The site posed a problem of mixed chemistry: on the tRNA(adenine(34)) deaminase of an unclassified Hydrogenobaculum, aromatic and aliphatic side chains lay beside a helix bearing both positive and negative charges. A binder had to cover the nonpolar surface while accommodating its charged neighbors. All structures and binding effects described here were computed, not measured.

Target sequence, possibly a single domain: MQIEYIEQKLLELCKEAIAQDRIPVSAVVTKNDEIVSWAFNGIKSIEHAEIIALEKAMNVLNAKRLDGCNIYVSLEPCPMCTYAISLARIEKVYFFSLDDKKGAILSNANIIDHFELKLKWEYKKNSDFENMLKGYFKNKRRLTVLK

Starting sequence of the 94-residue minibinder: MTEEEKKELKEALRELEKSPVFKKFAENPDNGVKFANFAFELNSILQEVLGPEEAAAYTILSYEEQLEFGKKFAKLEGDDQIKLIEEVIEKYNQ

Co-folded model of the target and the binder:
Amino acid sequence: MQIEYIEQKLLELCKEAIAQDRIPVSAVVTKNDEIVSWAFNGIKSIEHAEIIALEKAMNVLNAKRLDGCNIYVSLEPCPMCTYAISLARIEKVYFFSLDDKKGAILSNANIIDHFELKLKWEYKKNSDFENMLKGYFKNKRRLTVLK
Amino acid sequence: MTEEEKKELKEALRELEKSPVFKKFAENPDNGVKFANFAFELNSILQEVLGPEEAAAYTILSYEEQLEFGKKFAKLEGDDQIKLIEEVIEKYNQ
């Protein structure tokens, strides 16, 4: 399965999130080059796309852990999600945009190195994800400023 | 849903049902991975034909809800499949 195919699907899921007035962050879990689960951000504060996708994947595989799985995320995972991904025993996390404020792998602290986690990672920049986030938050700021 | 959207959706669903993705799911509907691959393709069709708002109604469903939908979908044809999809979209928007 080509990374570009997953990347395009993540973009589609971000568009779904925007249509539902949710933060456009998306995640896809794979195993053996097959789709296992997918999600975008939920309503509740801890319902990040990664958390939802991890739980769905465990249900799909009828498993407590996700050995041999990879996860693809539109935005660099925060500390909560990075640790959850490692705890689930995901082999590798791919992300396509950076989170300057909450990113826990490249943008701030590298908690994988700090806690000696076995989680592998790869960053591939795709400006479409960053632009969707900027556009979403720009629109929210405009709506909260009474004019 | 417009009549044109229903026609386009029925055509896309017929093509999905001919695909190895659907056949593998239909042969063993309790295989979670084969279901997930079918469900992922269905989500893409919904977005392409109807748009991201309608596709999101399906994506938001729990795994159990999606699996129950998939089992019903596999037993239906044509207009009955369209009606099932409309019910999911309507349920989410309420």
């Amino acid at each position: 399965m080509q990374i570009e195919y997953i990347e395009q699907k993540l973009l589609e899921l971000c568009k779904e999130a925007i249509a539902q007035d949710r933060i456009p962050v998306s995640a896809v879990v794979t195993k053996n080059d097959e789709i296992v689960s997918w999600a975008f951000n939920g309503i509740k504060s801890i319902e990040h796309a990664e958390i939802i996708a991890l739980e769905k994947a465990m249900n799909v595989l009828n498993a407590k852990r996700l050995d041999g799985c990879n996860i693809y995320v539109s935005l660099e995972p925060c500390p909560m999600c990075t640790y959850a991904i490692s705890l689930a025993r995901i082999e590798k996390v791919y992300f396509f945009s950076l989170d300057d404020k909450k990113g826990a792998i490249l943008s701030n602290a590298n908690i994988i190195d700090h806690f000696e986690l076995k989680l592998k990672w790869e960053y591939k920049k795709n400006s479409d994800f960053e632009n969707m986030l900027k556009g979403y938050f720009k629109n929210k700021r405009r709506l909260t400023v009474l004019k | 849903m417009t009549e044109e959207e229903k026609k386009e959706l029925k055509e896309a669903l017929r093509e999905l049902e001919k695909s190895p993705v659907f056949k593998k799911f239909a042969e063993n509907p309790d295989n979670g991975v084969k279901f997930a691959n079918f469900a992922f393709e269905l989500n893409s069709i919904l977005q392409e034909v109807l748009g991201p708002e309608e596709a999101a109604a399906y994506t938001i469903l729990s795994y159990e809800e999606q699996l129950e939908f998939g089992k019903k979908f596999a037993k239906l044809e044509g207009d009955d499949q369209i009606k099932l999809i409309e019910e999911v979209i309507e349920k989410y928007n309420q």

The first candidate carried F40A, in the binder's third helix, where the phenylalanine had rested against target Y5, K9, I35 and W38. It ranked lower than the starting design. Alanine still touched target W38, and target K9 gained hydrogen bonds to the backbone at this position and to binder N43, but these apparently did not replace the ring's nonpolar coverage.

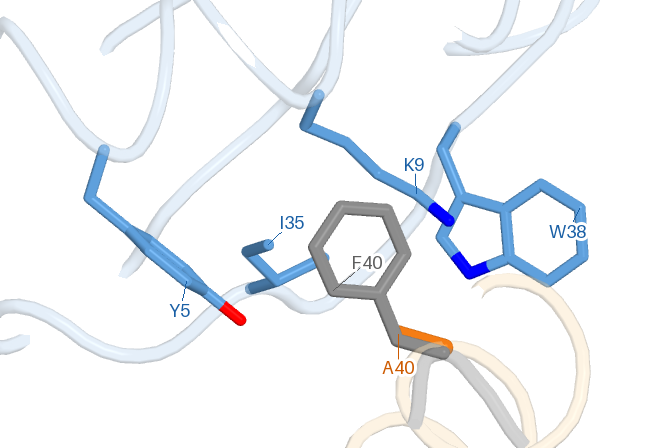
Binder F40A with target Y5, K9, I35 and W38, showing the old side chain in gray, the new one in orange and target residues in blue. Each close-up shows one of several predicted models, with close polar atoms joined by dashes; the description keeps to bonds found in a majority of the models.

A56D altered a fourth-helix alanine that sat against target E16, Q20 and F40. The calculation strongly disfavored it. No reliable binding arrangement emerged, plausibly because a carboxylate was crowded between an acid and an aromatic ring.

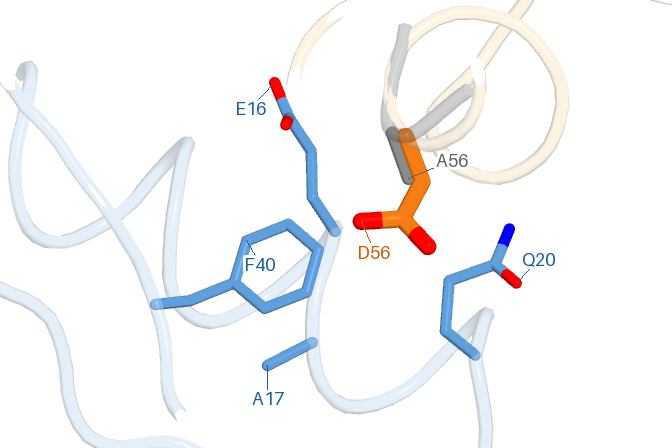
A56D, overlaid on the earlier pose, with target E16, A17, Q20 and F40.

Y92H replaced a sixth-helix tyrosine that had no consistent contact with the target. This mutation was expected to enhance affinity and was carried forward. Histidine lay against target Q20 and hydrogen-bonded to it, suggesting that the smaller ring placed a polar group where the amide could use it.

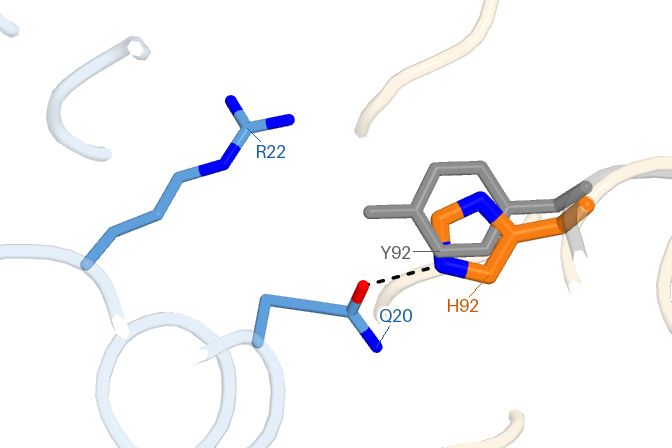
Y92H with target Q20 and R22.

In the third helix, N37Y changed an asparagine that only grazed target E34 and I35. The candidate ranked far below the best design so far. Tyrosine leaned on target E34, a contact that did not explain so large a decline.

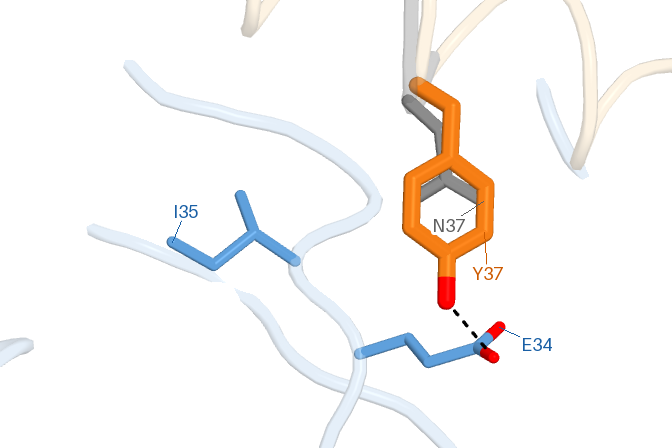
N37Y with target E34 and I35.

The next candidate combined G32L, A36V and A55G. Binder G32 had brushed target V60, binder A36 had met target V36, and binder A55 had touched target E16. Predicted affinity fell sharply, and the binder could not be placed with confidence. Added bulk in the third helix or glycine's flexibility in the fourth could have been responsible, but the effects were not separable.

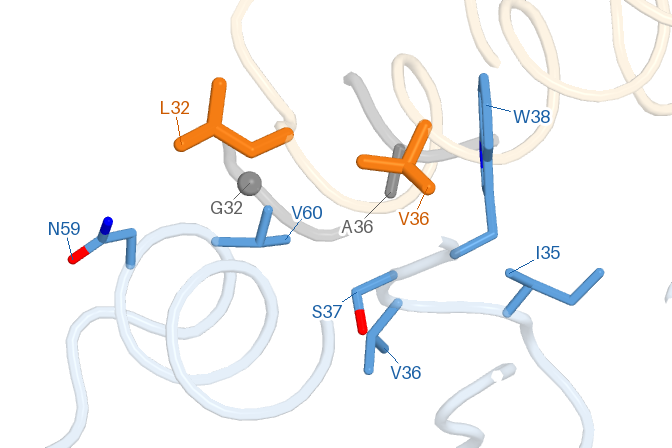
A36V and G32L with target I35, V36, S37, W38, N59 and V60.

P52A removed a fourth-helix proline that contacted target K15, E16 and A19. It was disfavored by the calculation. Alanine reached target K15 and E16 but not A19, so some contact surface, and perhaps the proline's rigidity, had been sacrificed.

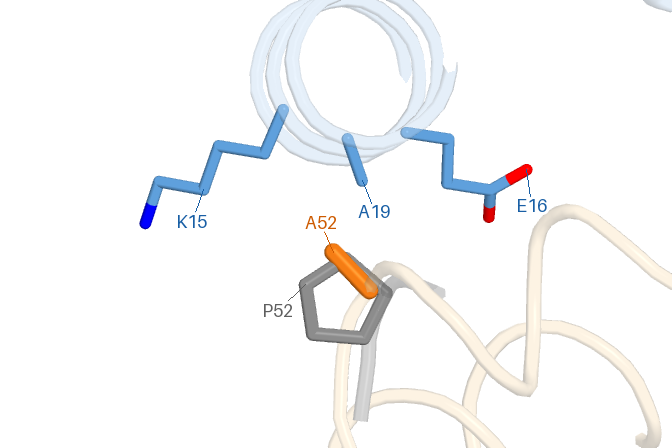
P52A with target K15, E16 and A19.

G32F put an aromatic ring where glycine had scarcely reached target V60. This candidate ranked lower. The ring settled against that valine, binder K34 formed a salt bridge with target E34, and binder N37 engaged target I35. However, the backbone hydrogen bond from binder L61 to target K56 disappeared, suggesting that the added bulk shifted the binder.

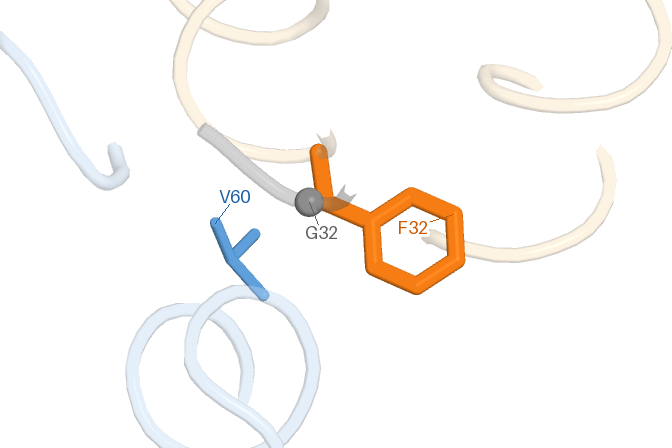
G32F with target V60.

N37D, P52R and H92F were introduced together. They replaced the asparagine near target E34 and I35, the proline against target K15, E16 and A19, and the histidine bonded to target Q20. The combination was strongly disfavored and gave no dependable model of the complex. An acid near target E34, a base near target K15 and a ring unable to donate histidine's hydrogen bond were all possible liabilities.

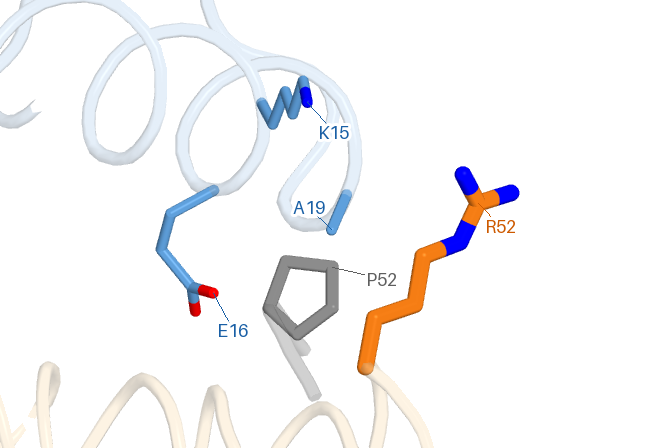
P52R with target K15, E16 and A19.

At the end of the fourth helix, I60D replaced an isoleucine touching target Q20, R22 and F40. Expected affinity was essentially unchanged, and isoleucine was retained. Aspartate formed a salt bridge with target R22 and still met target F40, while binder H92 lost its hydrogen bond to target Q20. The gains and losses may have canceled.

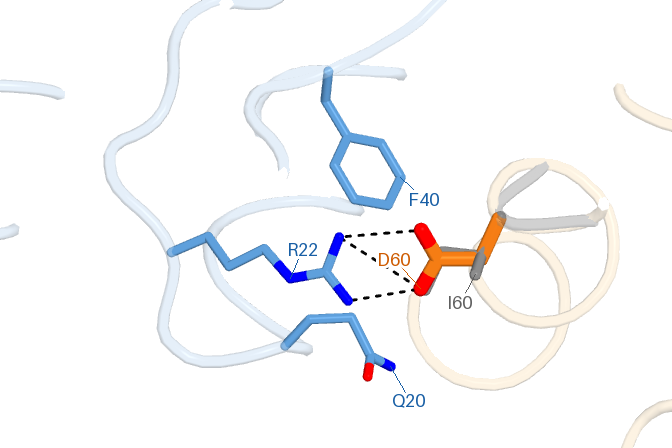
I60D with target Q20, R22 and F40.

Q47F changed a third-helix glutamine that lay along target E12 and hydrogen-bonded to that residue's backbone and to target E16. The calculation favored the mutation, making this the best design so far. Phenylalanine spread across target E12, K15 and E16. Long charged side chains have nonpolar stems, and covering them probably outweighed the lost hydrogen bonds.

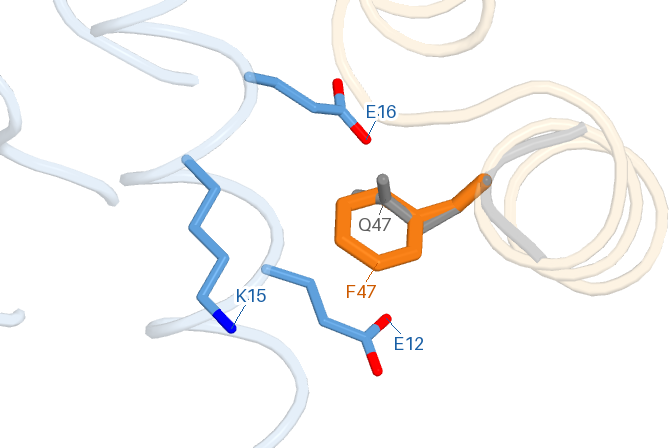
Q47F with target E12, K15 and E16.

Another candidate joined N43R, S44D and P52A. Binder N43 had hydrogen-bonded to target E16 and touched target W38, binder S44 had hydrogen-bonded to target K9, and binder P52 now contacted target K15 and E16. The candidate ranked higher, and all three mutations were kept. Arginine formed salt bridges with target E12 and E16, and aspartate with target K9, although each also approached a like charge (target K9 and E12, respectively). Alanine preserved the proline's contacts, binder T59 reached target W38, and binder F40 drew away from target Y5. Charge pairing was the likely benefit, since P52A alone had been disfavored earlier, but no single mutation could be credited.

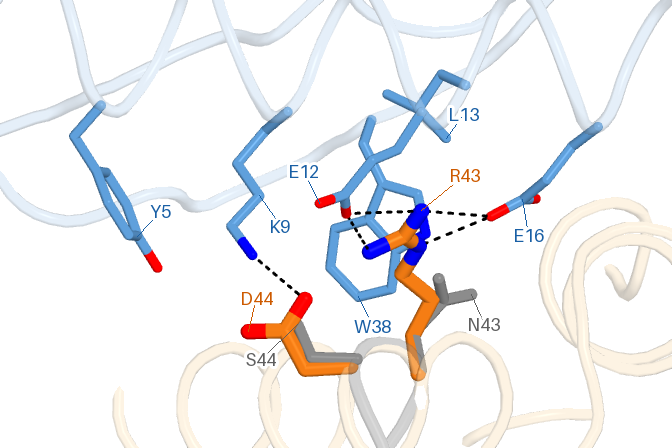
N43R and S44D with target Y5, K9, E12, L13, E16 and W38.

A56R placed a long cation at the alanine lying against target E16, Q20 and F40. It was expected to reduce affinity greatly, and no credible binding mode was found. Because aspartate had fared similarly, limited room seemed a better explanation than the sign of the charge.

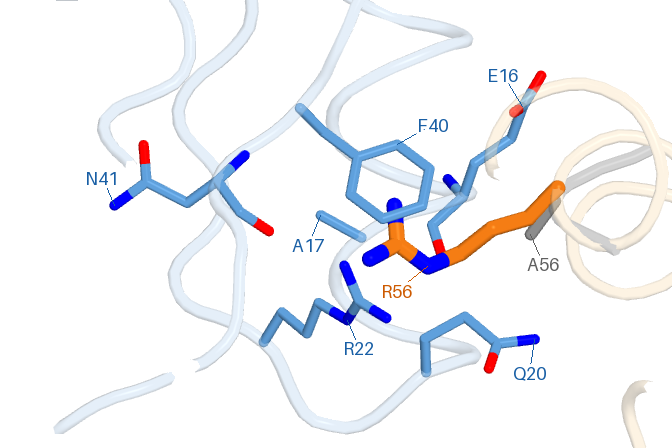
A56R, overlaid on the earlier pose, with target E16, A17, Q20, R22, F40 and N41.

R43D reversed the charge of the binder residue that bridged target E12 and E16 near target K9. The candidate ranked much lower. Aspartate paired with target K9 but sat close to target E16, and arginine's salt bridges were gone. Binder F40 regained target Y5, while binder T59 lost its nonpolar contact with target W38. The neighboring glutamates appeared to matter more here than the lysine.

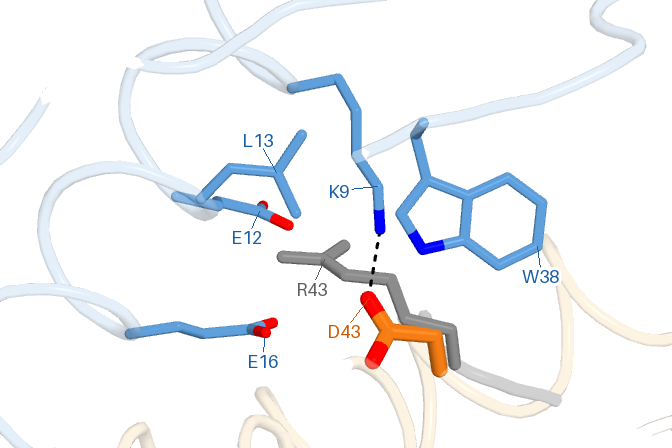
R43D with target K9, E12, L13, E16 and W38.

G32Q gave a polar side chain to the glycine at the fringe of target V60. The calculation disfavored it heavily. Glutamine touched that valine, but binder F35 no longer did, and binder A52 and A56 lost contact with target K15 and F40, respectively. As with phenylalanine, filling this position seemed to disturb the fit elsewhere.

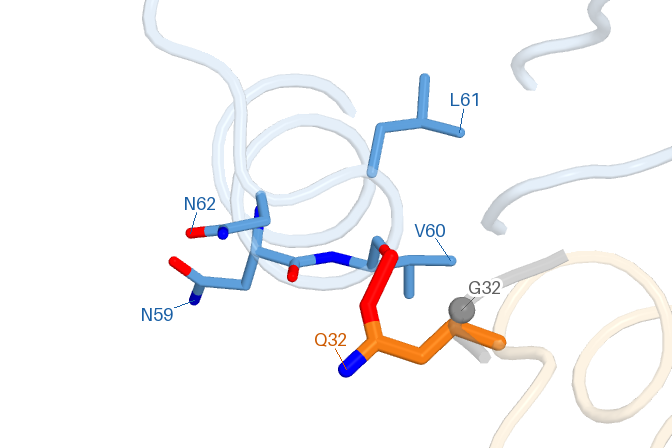
G32Q with target N59, V60, L61 and N62.

F40M, A56N and H92Q together replaced the ring against target K9, I35 and W38, the alanine against target E16, Q20 and F40, and the histidine bonded to target Q20. The candidate ranked far lower, and its placement on the target was uncertain. Crowding at binder position 56 would have fitted the earlier results, though either accompanying mutation could have contributed.

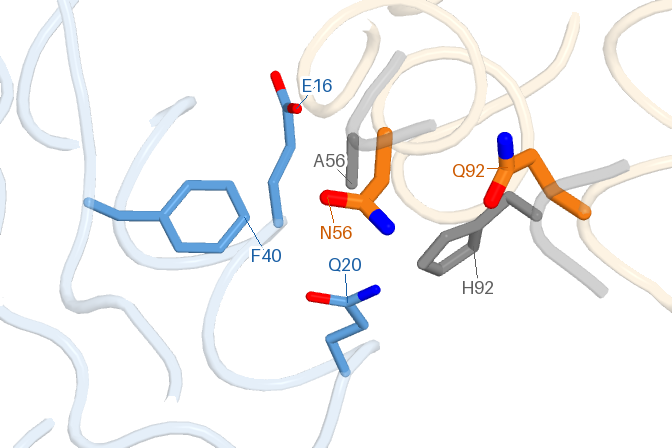
A56N and H92Q with target E16, Q20 and F40.

A56G removed the methyl group that met target E16, Q20 and F40. The calculation was roughly indifferent, so alanine stayed. Glycine made only faint contact with these residues, but the backbone of binder E53 hydrogen-bonded to target Q20, and binder I60 reached target Q20 and R22. Smallness at this position apparently mattered more than the methyl's own contacts.

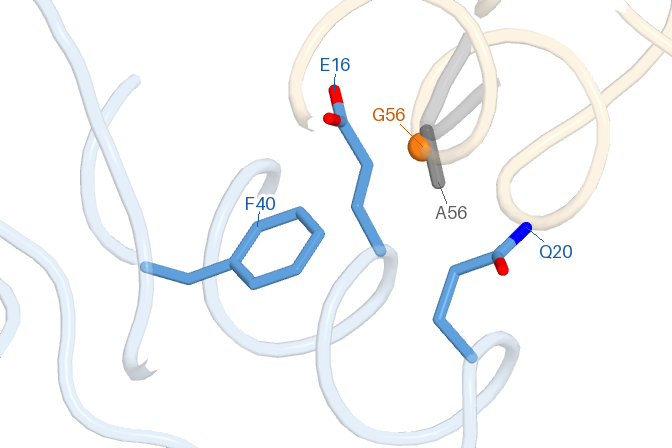
A56G with target E16, Q20 and F40.

The best design overall carried N43R, S44D, Q47F, P52A and Y92H. It ranked far above the starting design, and its interface was predicted with confidence.

Final sequence: MTEEEKKELKEALRELEKSPVFKKFAENPDNGVKFANFAFELRDILFEVLGAEEAAAYTILSYEEQLEFGKKFAKLEGDDQIKLIEEVIEKHNQ

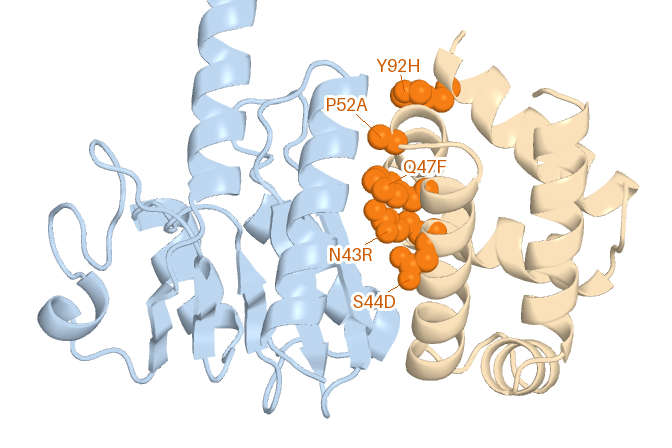
The final complex, with the target in pale blue, the binder in pale orange and side chains differing from the start as orange spheres.

Overall, the predictions favored an interface carried by the binder's third and fourth helices. They preferred phenylalanine over alanine at binder position 40, against target K9, I35 and W38, and phenylalanine at 47, across target E12 and E16. They supported arginine at binder position 43, facing those glutamates, in combination with aspartate at 44, facing target K9. Histidine at binder position 92 suited target Q20, while position 60 accepted either isoleucine or aspartate. The modelled fit called for glycine at binder position 32 and alanine or glycine at 56. The changes to avoid, by these calculations, were larger side chains at those two positions, tyrosine at 37, an acid at 43, and alanine at 52 on its own.